# Side-chain replacements in a minibinder for a nucleotidyl transferase domain

The target was a polymerase nucleotidyl transferase domain-containing protein from Candidatus Gottesmanbacteria.

Target sequence: MRDIQEEAKLLAAKIVNYCRPQKIILFGSVARNEKDNDSDIDFLIVKESEKKRPFRIKEVFEALRGVERNYPLDVIVYTPSELEKRLFLGDYFIKRILTEGKVIYGQE

Starting binder: SIEEDLEEVYKFFKEKSEENRRIAGNPNHKAPNSEAYYQAAEFLLKVLKKHGVSDEEFDAAFDI

Co-folded model of the target and the binder:
Amino acid sequence: MRDIQEEAKLLAAKIVNYCRPQKIILFGSVARNEKDNDSDIDFLIVKESEKKRPFRIKEVFEALRGVERNYPLDVIVYTPSELEKRLFLGDYFIKRILTEGKVIYGQE
Amino acid sequence: SIEEDLEEVYKFFKEKSEENRRIAGNPNHKAPNSEAYYQAAEFLLKVLKKHGVSDEEFDAAFDI
Repeated sequence: MRDIQEEAKLLAAKIVNYCRPQKIILFGSVARNEKDNDSDIDFLIVKESEKKRPFRIKEVFEALRGVERNYPLDVIVYTPSELEKRLFLGDYFIKRILTEGKVIYGQE
Repeated sequence: SIEEDLEEVYKFFKEKSEENRRIAGNPNHKAPNSEAYYQAAEFLLKVLKKHGVSDEEFDAAFDI
């Protein structure tokens, strides 16, 4: 059975091939190296999109259709400009993701 | 339509929350963003039935 780090890499690869995002950031307890059997995989995905945010997330799960998962998955999708705007406005949650998170696809 | 979009969002994110609970083996498991999305959709569907929902209200509800 693959561990959570291996699964995060597998899912990220599927997402990249389907959606072609600019960046995928793994965050949350997994990124903080908190050993917990109840840990979720948490992704912040940076991707240009004309879709409203819920439908961007739906598209990500479409990339994973048929993939058997061993860990819960939660996903956030922002465009590059939305991410930049939140950082400019001092969004603590986004700042924490960028500080604690691990870029698993795309340029740091 | 906004109503069709809200129904789709509600159904989809509720299903993903249930799927995550099954994978976790924990009926009380909550993935925060999936939970927030279907709850926001459920709330706006109630508002829509009373007086409609604008595109701005839609966007604000999912600015999470």

All structures and binding outcomes described here were computed, and none was measured.

Trial 1. The starting binder served as the current lead. I23K replaced a helix 1 isoleucine that lay against target R69, N70, Y71 and P72. Predicted affinity was much lower, and the replacement was dropped. The variant could not be placed reliably on the target, suggesting that this loop suits a branched hydrocarbon better than a flexible, charged chain.

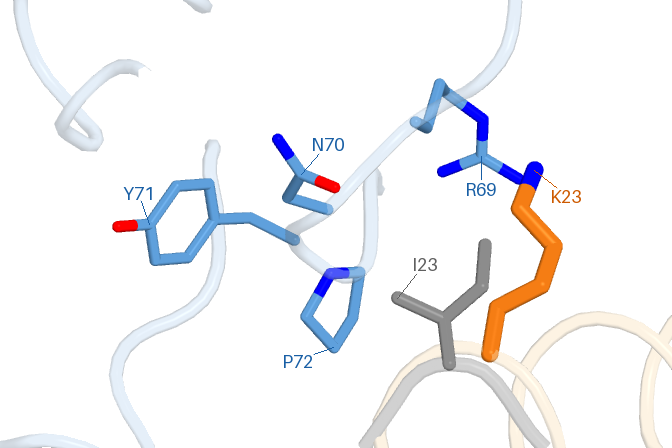
I23K beside target R69, N70, Y71 and P72, with the old side chain in gray, the new one in orange and target residues in blue. Each close-up shows one of several predicted models, with close polar atoms joined by dashes; the text follows the consensus of the predictions, so the two can differ.

Trial 2. N20Q lengthened a helix 1 asparagine that touched target P72 and hydrogen-bonded to R69 and the backbone of L73. Computed binding fell sharply, leaving the lead unchanged. No dependable bound structure emerged. Glutamine has the same amide one carbon farther out, which may have spoiled its alignment with the target backbone.

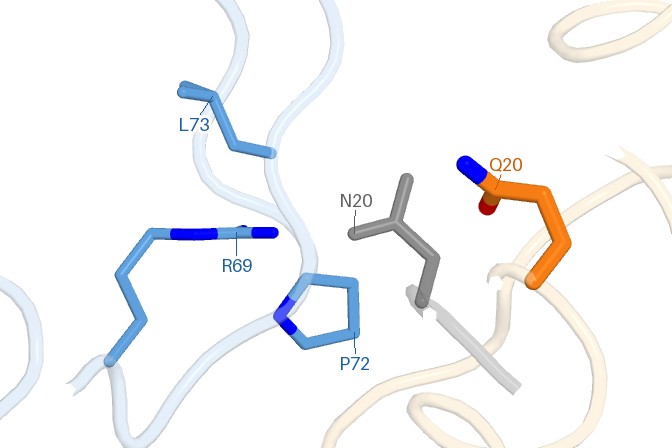
N20Q with target R69, P72 and L73.

Trial 3. E8M replaced a helix 1 glutamate that rested on target F55 and K58 and formed a salt bridge with that lysine. It was predicted to weaken binding greatly and was discarded. The binder's position became uncertain. Methionine can pack but cannot pair with a charge, so the salt bridge probably mattered.

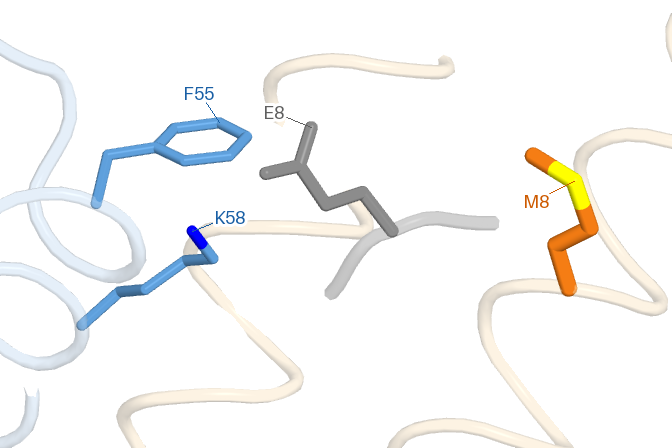
E8M with target F55 and K58.

Trial 4. F12M changed a helix 1 phenylalanine lying against target K58 and F61. Predicted affinity dropped steeply, so phenylalanine stayed. With no convincing complex to inspect, the likely inference was that this surface needed the flat, rigid ring as well as hydrophobicity.

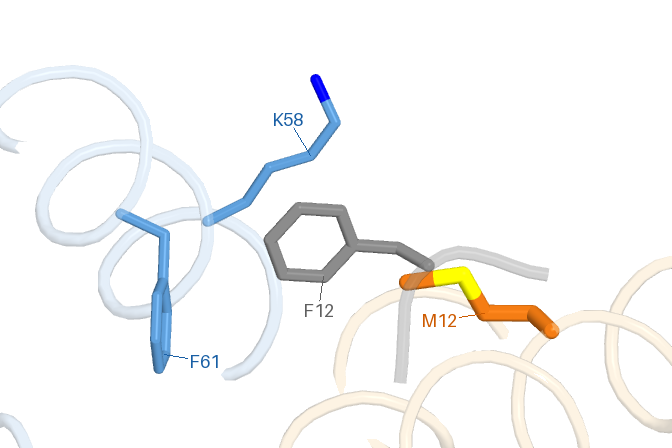
F12M with target K58 and F61.

Trial 5. Y10K/H29P/P32G/N33S spanned helix 1, the following loop and helix 2. Binder Y10 had no lasting contact, H29 hydrogen-bonded to target D40 and touched P72, and P32 grazed D74. Binder N33 lay against target D74 and I76, with a backbone hydrogen bond to D74. The set was predicted to impair binding severely and was rejected. No reliable binding geometry was found. Losing the histidine or moving a proline could have disturbed the loop, but the effects were inseparable.

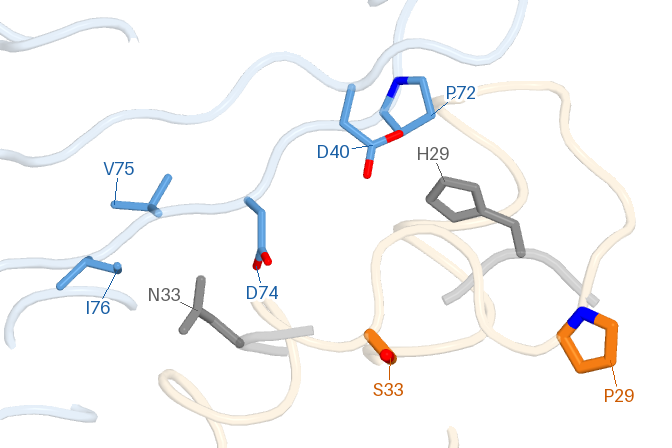
N33S and H29P with target D40, P72, D74, V75 and I76.

Trial 6. E57Q removed a charge from helix 3, at a position with no lasting target contact. Computed binding went up, and the variant became the current lead. The glutamine made no steady contact either. Binder I64 gained a backbone hydrogen bond to target R86, while binder F62 lost one to R53, an exchange that did not clearly explain the gain.

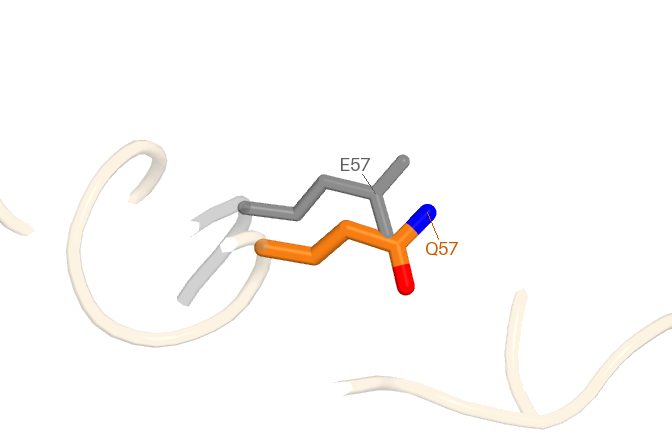
E57Q, with no target residue near enough to draw.

Trial 7. N33F replaced the helix 2 asparagine, which in the current lead touched target I76, hydrogen-bonded to the V75 backbone and bonded through its own backbone to D74. Predicted affinity was higher, and F33 was carried forward. The ring packed against target F27, D74, I76 and F93, and the backbone bond to D74 survived. Covering this largely hydrophobic patch apparently outweighed losing the bond to V75.

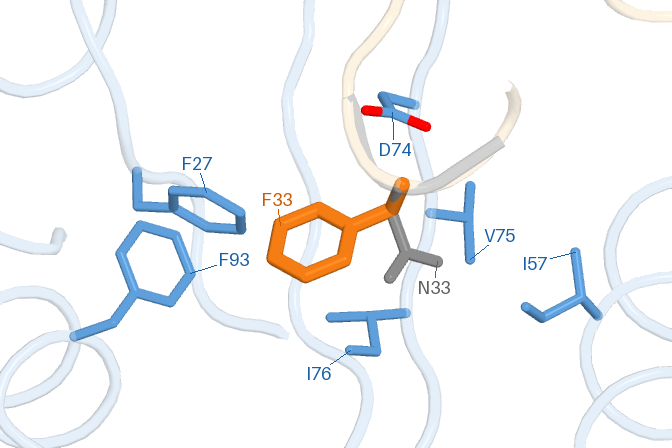
N33F with target F27, I57, D74, V75, I76 and F93.

Trial 8. K16W/H29R/P32K/F62Y altered four binder positions. K16 had rested on target F61, H29 had met D40 and P72, P32 had brushed D74, and F62, in helix 3, had lain on P54. Computed binding went far down, and none was kept. Binder W16 reached target I57, F61, L73 and D74, R29 and K32 both formed salt bridges with D40, and Y62 added a backbone bond to R53. However, position 29 left target P72, and binder E19, A31 and Y37 lost contacts with target R69, D74 and R53, respectively. The new interactions may have come at the expense of the overall fit.

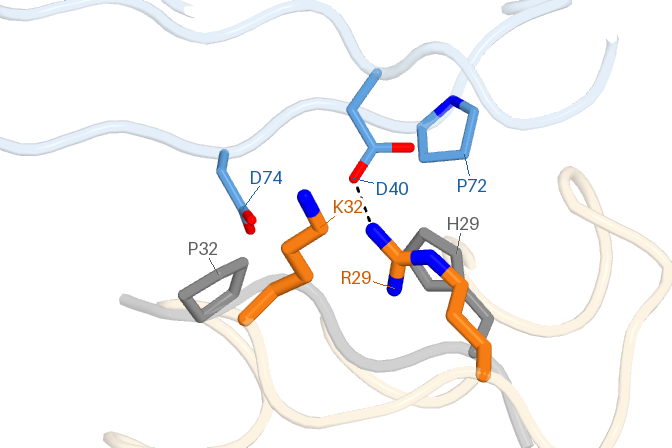
H29R and P32K with target D40, P72 and D74.

Trial 9. K16R exchanged the helix 1 lysine on target F61 for another long, positive residue. Predicted affinity was essentially unchanged, and the lead kept lysine. Arginine lay on the same ring, and binder F12 picked up target I57. The two basic side chains seemed interchangeable here.

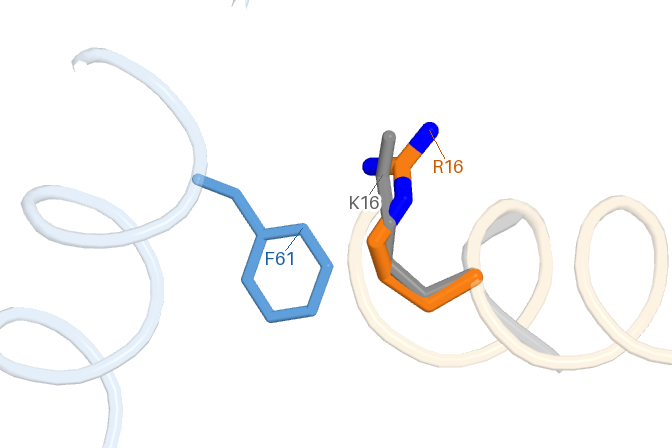
K16R with target F61.

Trial 10. E3K reversed a charge early in helix 1, where the glutamate had no persistent target contact. Computed binding stayed about level, and the replacement was not adopted. Lysine also remained clear of the target, consistent with a position outside the interface.

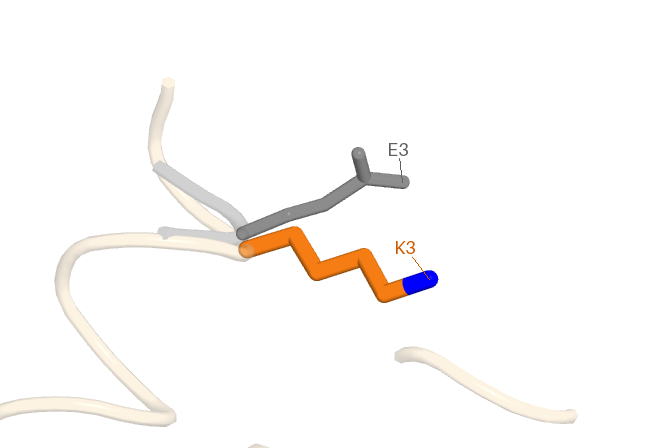
E3K, with no target residue near enough to draw.

Trial 11. K16R/S17A/A31P/S34T combined replacements in helix 1, the loop and helix 2. Binder K16 had touched target F61, S17 had no steady partner, A31 had rested on D74, and S34 had bonded to D74 through its backbone. The combination was predicted to strengthen binding, and all four entered the current lead. Binder P31 touched both target D40 and D74, and T34 added a second hydrogen bond to D74. Binder R16 stayed on target F61, A17 remained out of contact, F12 gained target I57, and N20 lost its bond to R69. Since K16R alone had been neutral, a stiffer loop and a closer hold on D74 were plausible causes, though neither was isolated.

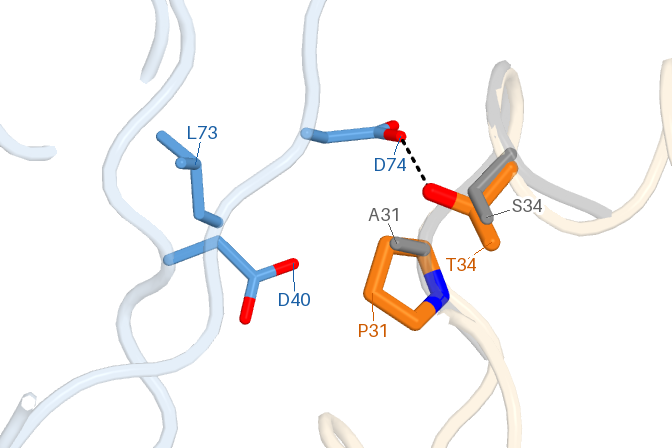
A31P and S34T with target D40, L73 and D74.

Trial 12. Y37Q replaced a helix 2 tyrosine that covered target R53, P54 and I57. Predicted affinity was lower, so tyrosine was retained. Glutamine reached only I57, probably because a narrow, polar chain could not span the surface that the ring had covered.

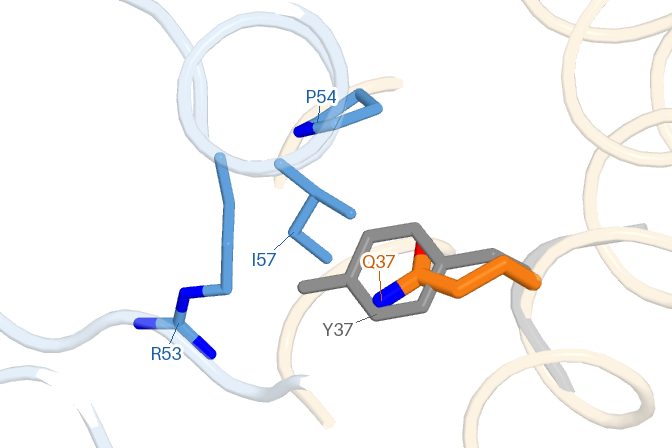
Y37Q with target R53, P54 and I57.

Trial 13. D5Y/F12K/F13L/D59Y changed three residues in helix 1 and one in helix 3. Binder D5 had touched target F55, F12 had covered I57, K58 and F61, F13 had met P54 and I57, and D59 had paired with K52. Computed binding fell a long way, and the set was abandoned. The complex could not be modelled with confidence. Removing two rings and a salt bridge offered several possible causes, including the sensitivity of F12 seen in trial 4.

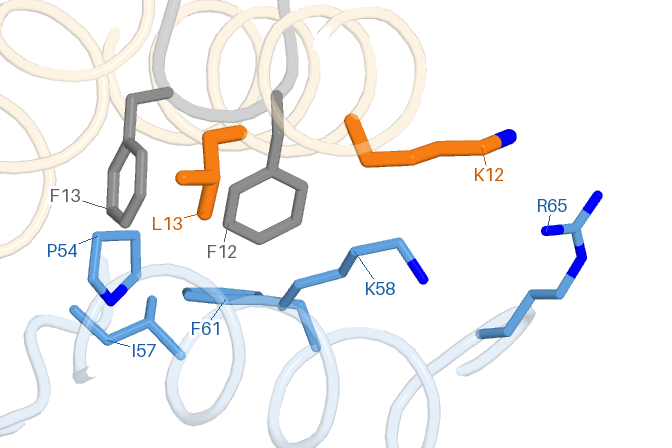
F12K and F13L with target P54, I57, K58, F61 and R65.

Trial 14. R16I put a branched hydrocarbon in place of the helix 1 arginine on target F61. It was predicted to impair binding and was not kept. Isoleucine still touched F61, and binder N20 regained its bond to target R69, so the contacts did not explain the decline. Perhaps the reach or positive charge shared by lysine and arginine suited the ring better.

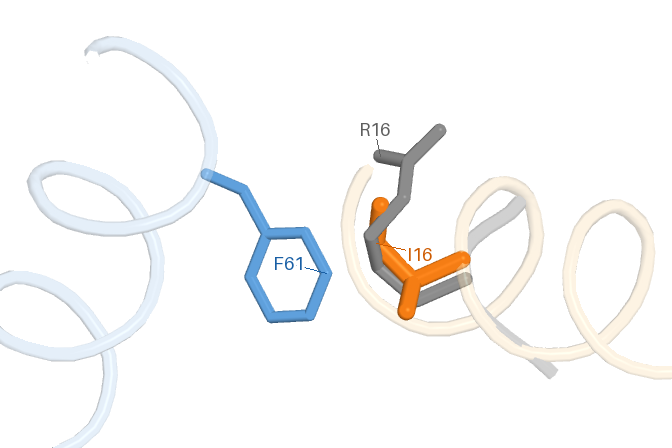
R16I with target F61.

Trial 15. V9L/F12W/E19P/I64M affected helix 1 and the binder's last residue. V9 had touched target P54 and F55, F12 had met I57, K58 and F61, E19 had paired with R69, and the I64 backbone had bonded to R53, Y78 and R86. Predicted affinity was far lower, and the lead stood. No trustworthy arrangement was obtained. Proline may have distorted the helix while removing a salt bridge, or the larger residues at 9 and 12 may have crowded the interface.

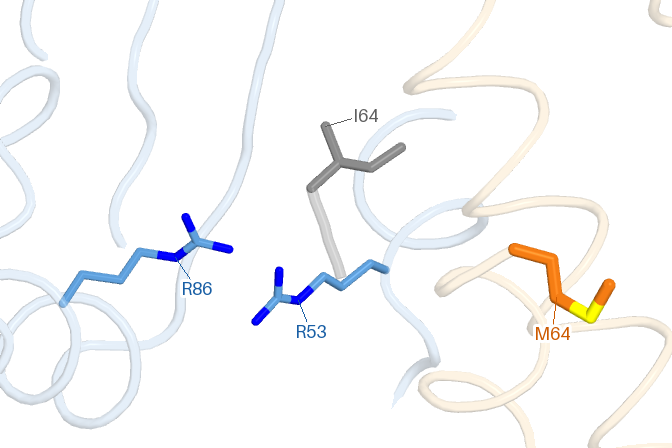
I64M with target R53 and R86.

Trial 16. I23A/P31A/F33R/D55L replaced residues across the binder. I23 had lain along target R69 through P72, P31 on D40 and D74, and F33 on F27, D74, I76 and F93, while D55 had skimmed K52. Computed binding went down, and the set was dropped. Binder R33 formed salt bridges with target D42 and D74 but left F27 and F93. Binder A23 kept only target Y71 and P72, A31 kept only D74, and L55 had no steady contact. Elsewhere, binder N20 regained target R69, A24 reached P72, and I64 lost R86. The added polar bonds apparently failed to repay the combined loss of packing.

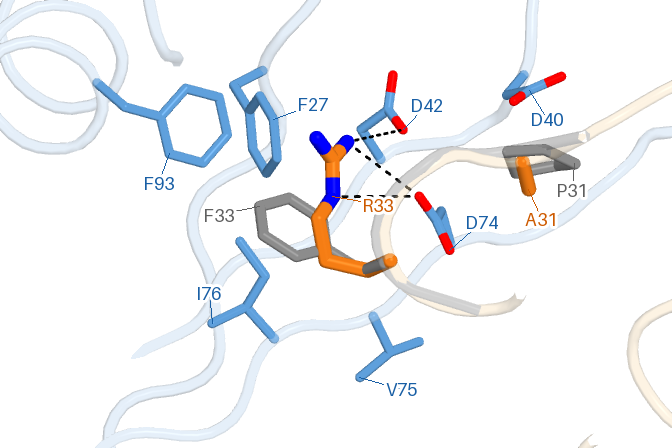
F33R and P31A with target F27, D40, D42, D74, V75, I76 and F93.

Trial 17. F58E replaced a helix 3 phenylalanine resting on target K52 and P54. The replacement was predicted to weaken binding and was rejected. Glutamate formed a salt bridge with K52 but lost P54, and binder I64 lost its bond to target R86. Covering the proline was probably worth more than pairing with a lysine already served by binder D59.

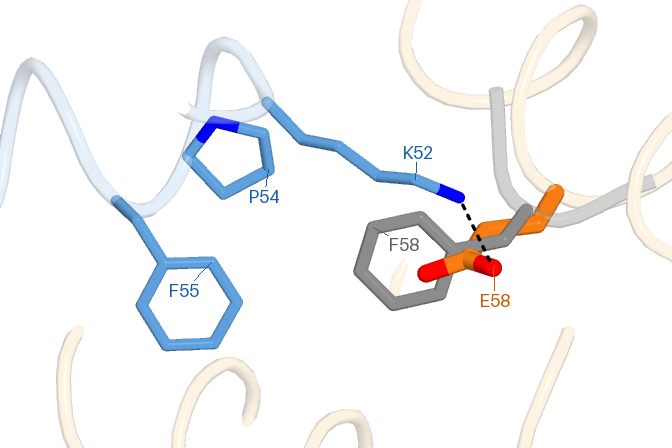
F58E with target K52, P54 and F55.

Trial 18. I64E changed the terminal isoleucine, whose backbone hydrogen-bonded to target R53, Y78 and R86. Predicted affinity was much lower, so isoleucine remained. Glutamate kept the backbone bonds to Y78 and R86, lost the one to R53 and formed no salt bridge. Extra negative charge beside binder D63 may have unsettled the tail, although the contacts hardly accounted for so large a fall.

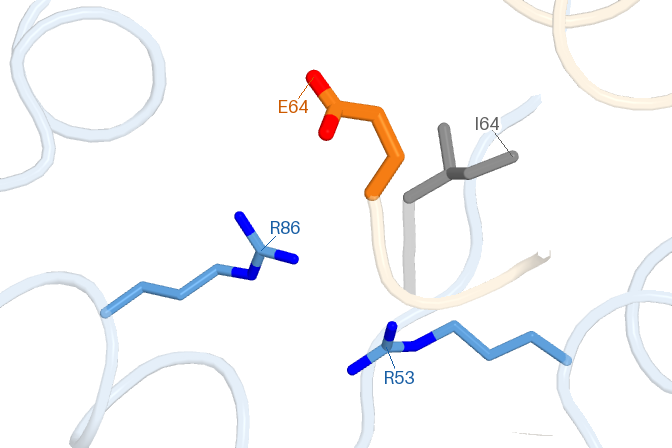
I64E with target R53 and R86.

Trial 19. F12L/P32G/D55E/F62M touched all three helices. Binder F12 had covered target I57, K58 and F61, and F62 had rested on P54, while P32 and D55 had only grazed D74 and K52, respectively. Computed binding dropped heavily, and the variant was discarded. Its placement on the target was unresolved. The loss of two rings was a plausible cause, though glycine could also have loosened the start of helix 2.

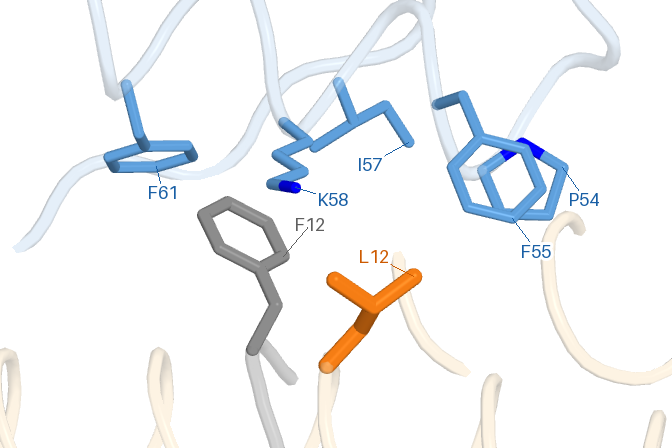
F12L with target P54, F55, I57, K58 and F61.

The best design was the lead from trial 11, carrying K16R/S17A/A31P/N33F/S34T/E57Q. Its interface was modelled with confidence, and its predicted affinity was much higher than that of the starting binder.

Final binder: SIEEDLEEVYKFFKERAEENRRIAGNPNHKPPFTEAYYQAAEFLLKVLKKHGVSDEQFDAAFDI

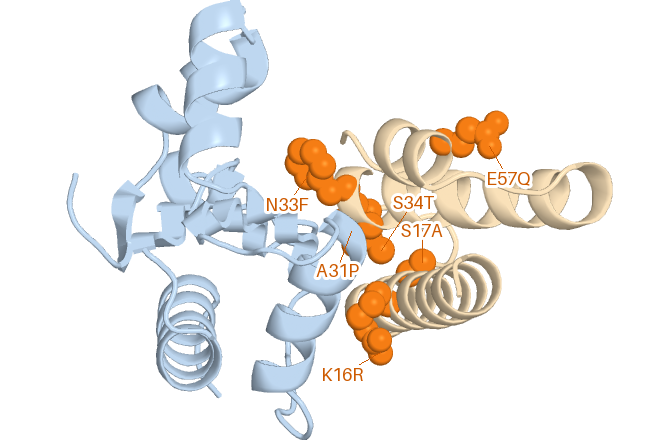
The whole final complex, with the target in pale blue, the binder in pale orange and side chains that differ from the start as orange spheres.

The predictions favor aromatic coverage of two target surfaces. Binder F12, Y37 and F58 lie along the target stretch from K52 to F61, supported by F13 and F62, which were changed only in combinations. Binder F33 covers the patch formed by target F27, I76 and F93. Around these rings, the predictions favor isoleucine at binder position 23 against the R69 to P72 loop, asparagine at 20 for the L73 backbone, glutamate at 8 for K58, and lysine or arginine at 16 over F61. They also favor isoleucine at 64 and glutamine at 57, for less evident reasons. Binder P31 and T34 beside target D74 have support only as part of a group.

The predictions argue against replacing F12, lengthening N20, removing the charge at binder position 8, or introducing one at 23 or 64. They also discourage trading aromatic packing for salt bridges, since every variant that made that trade had lower predicted affinity.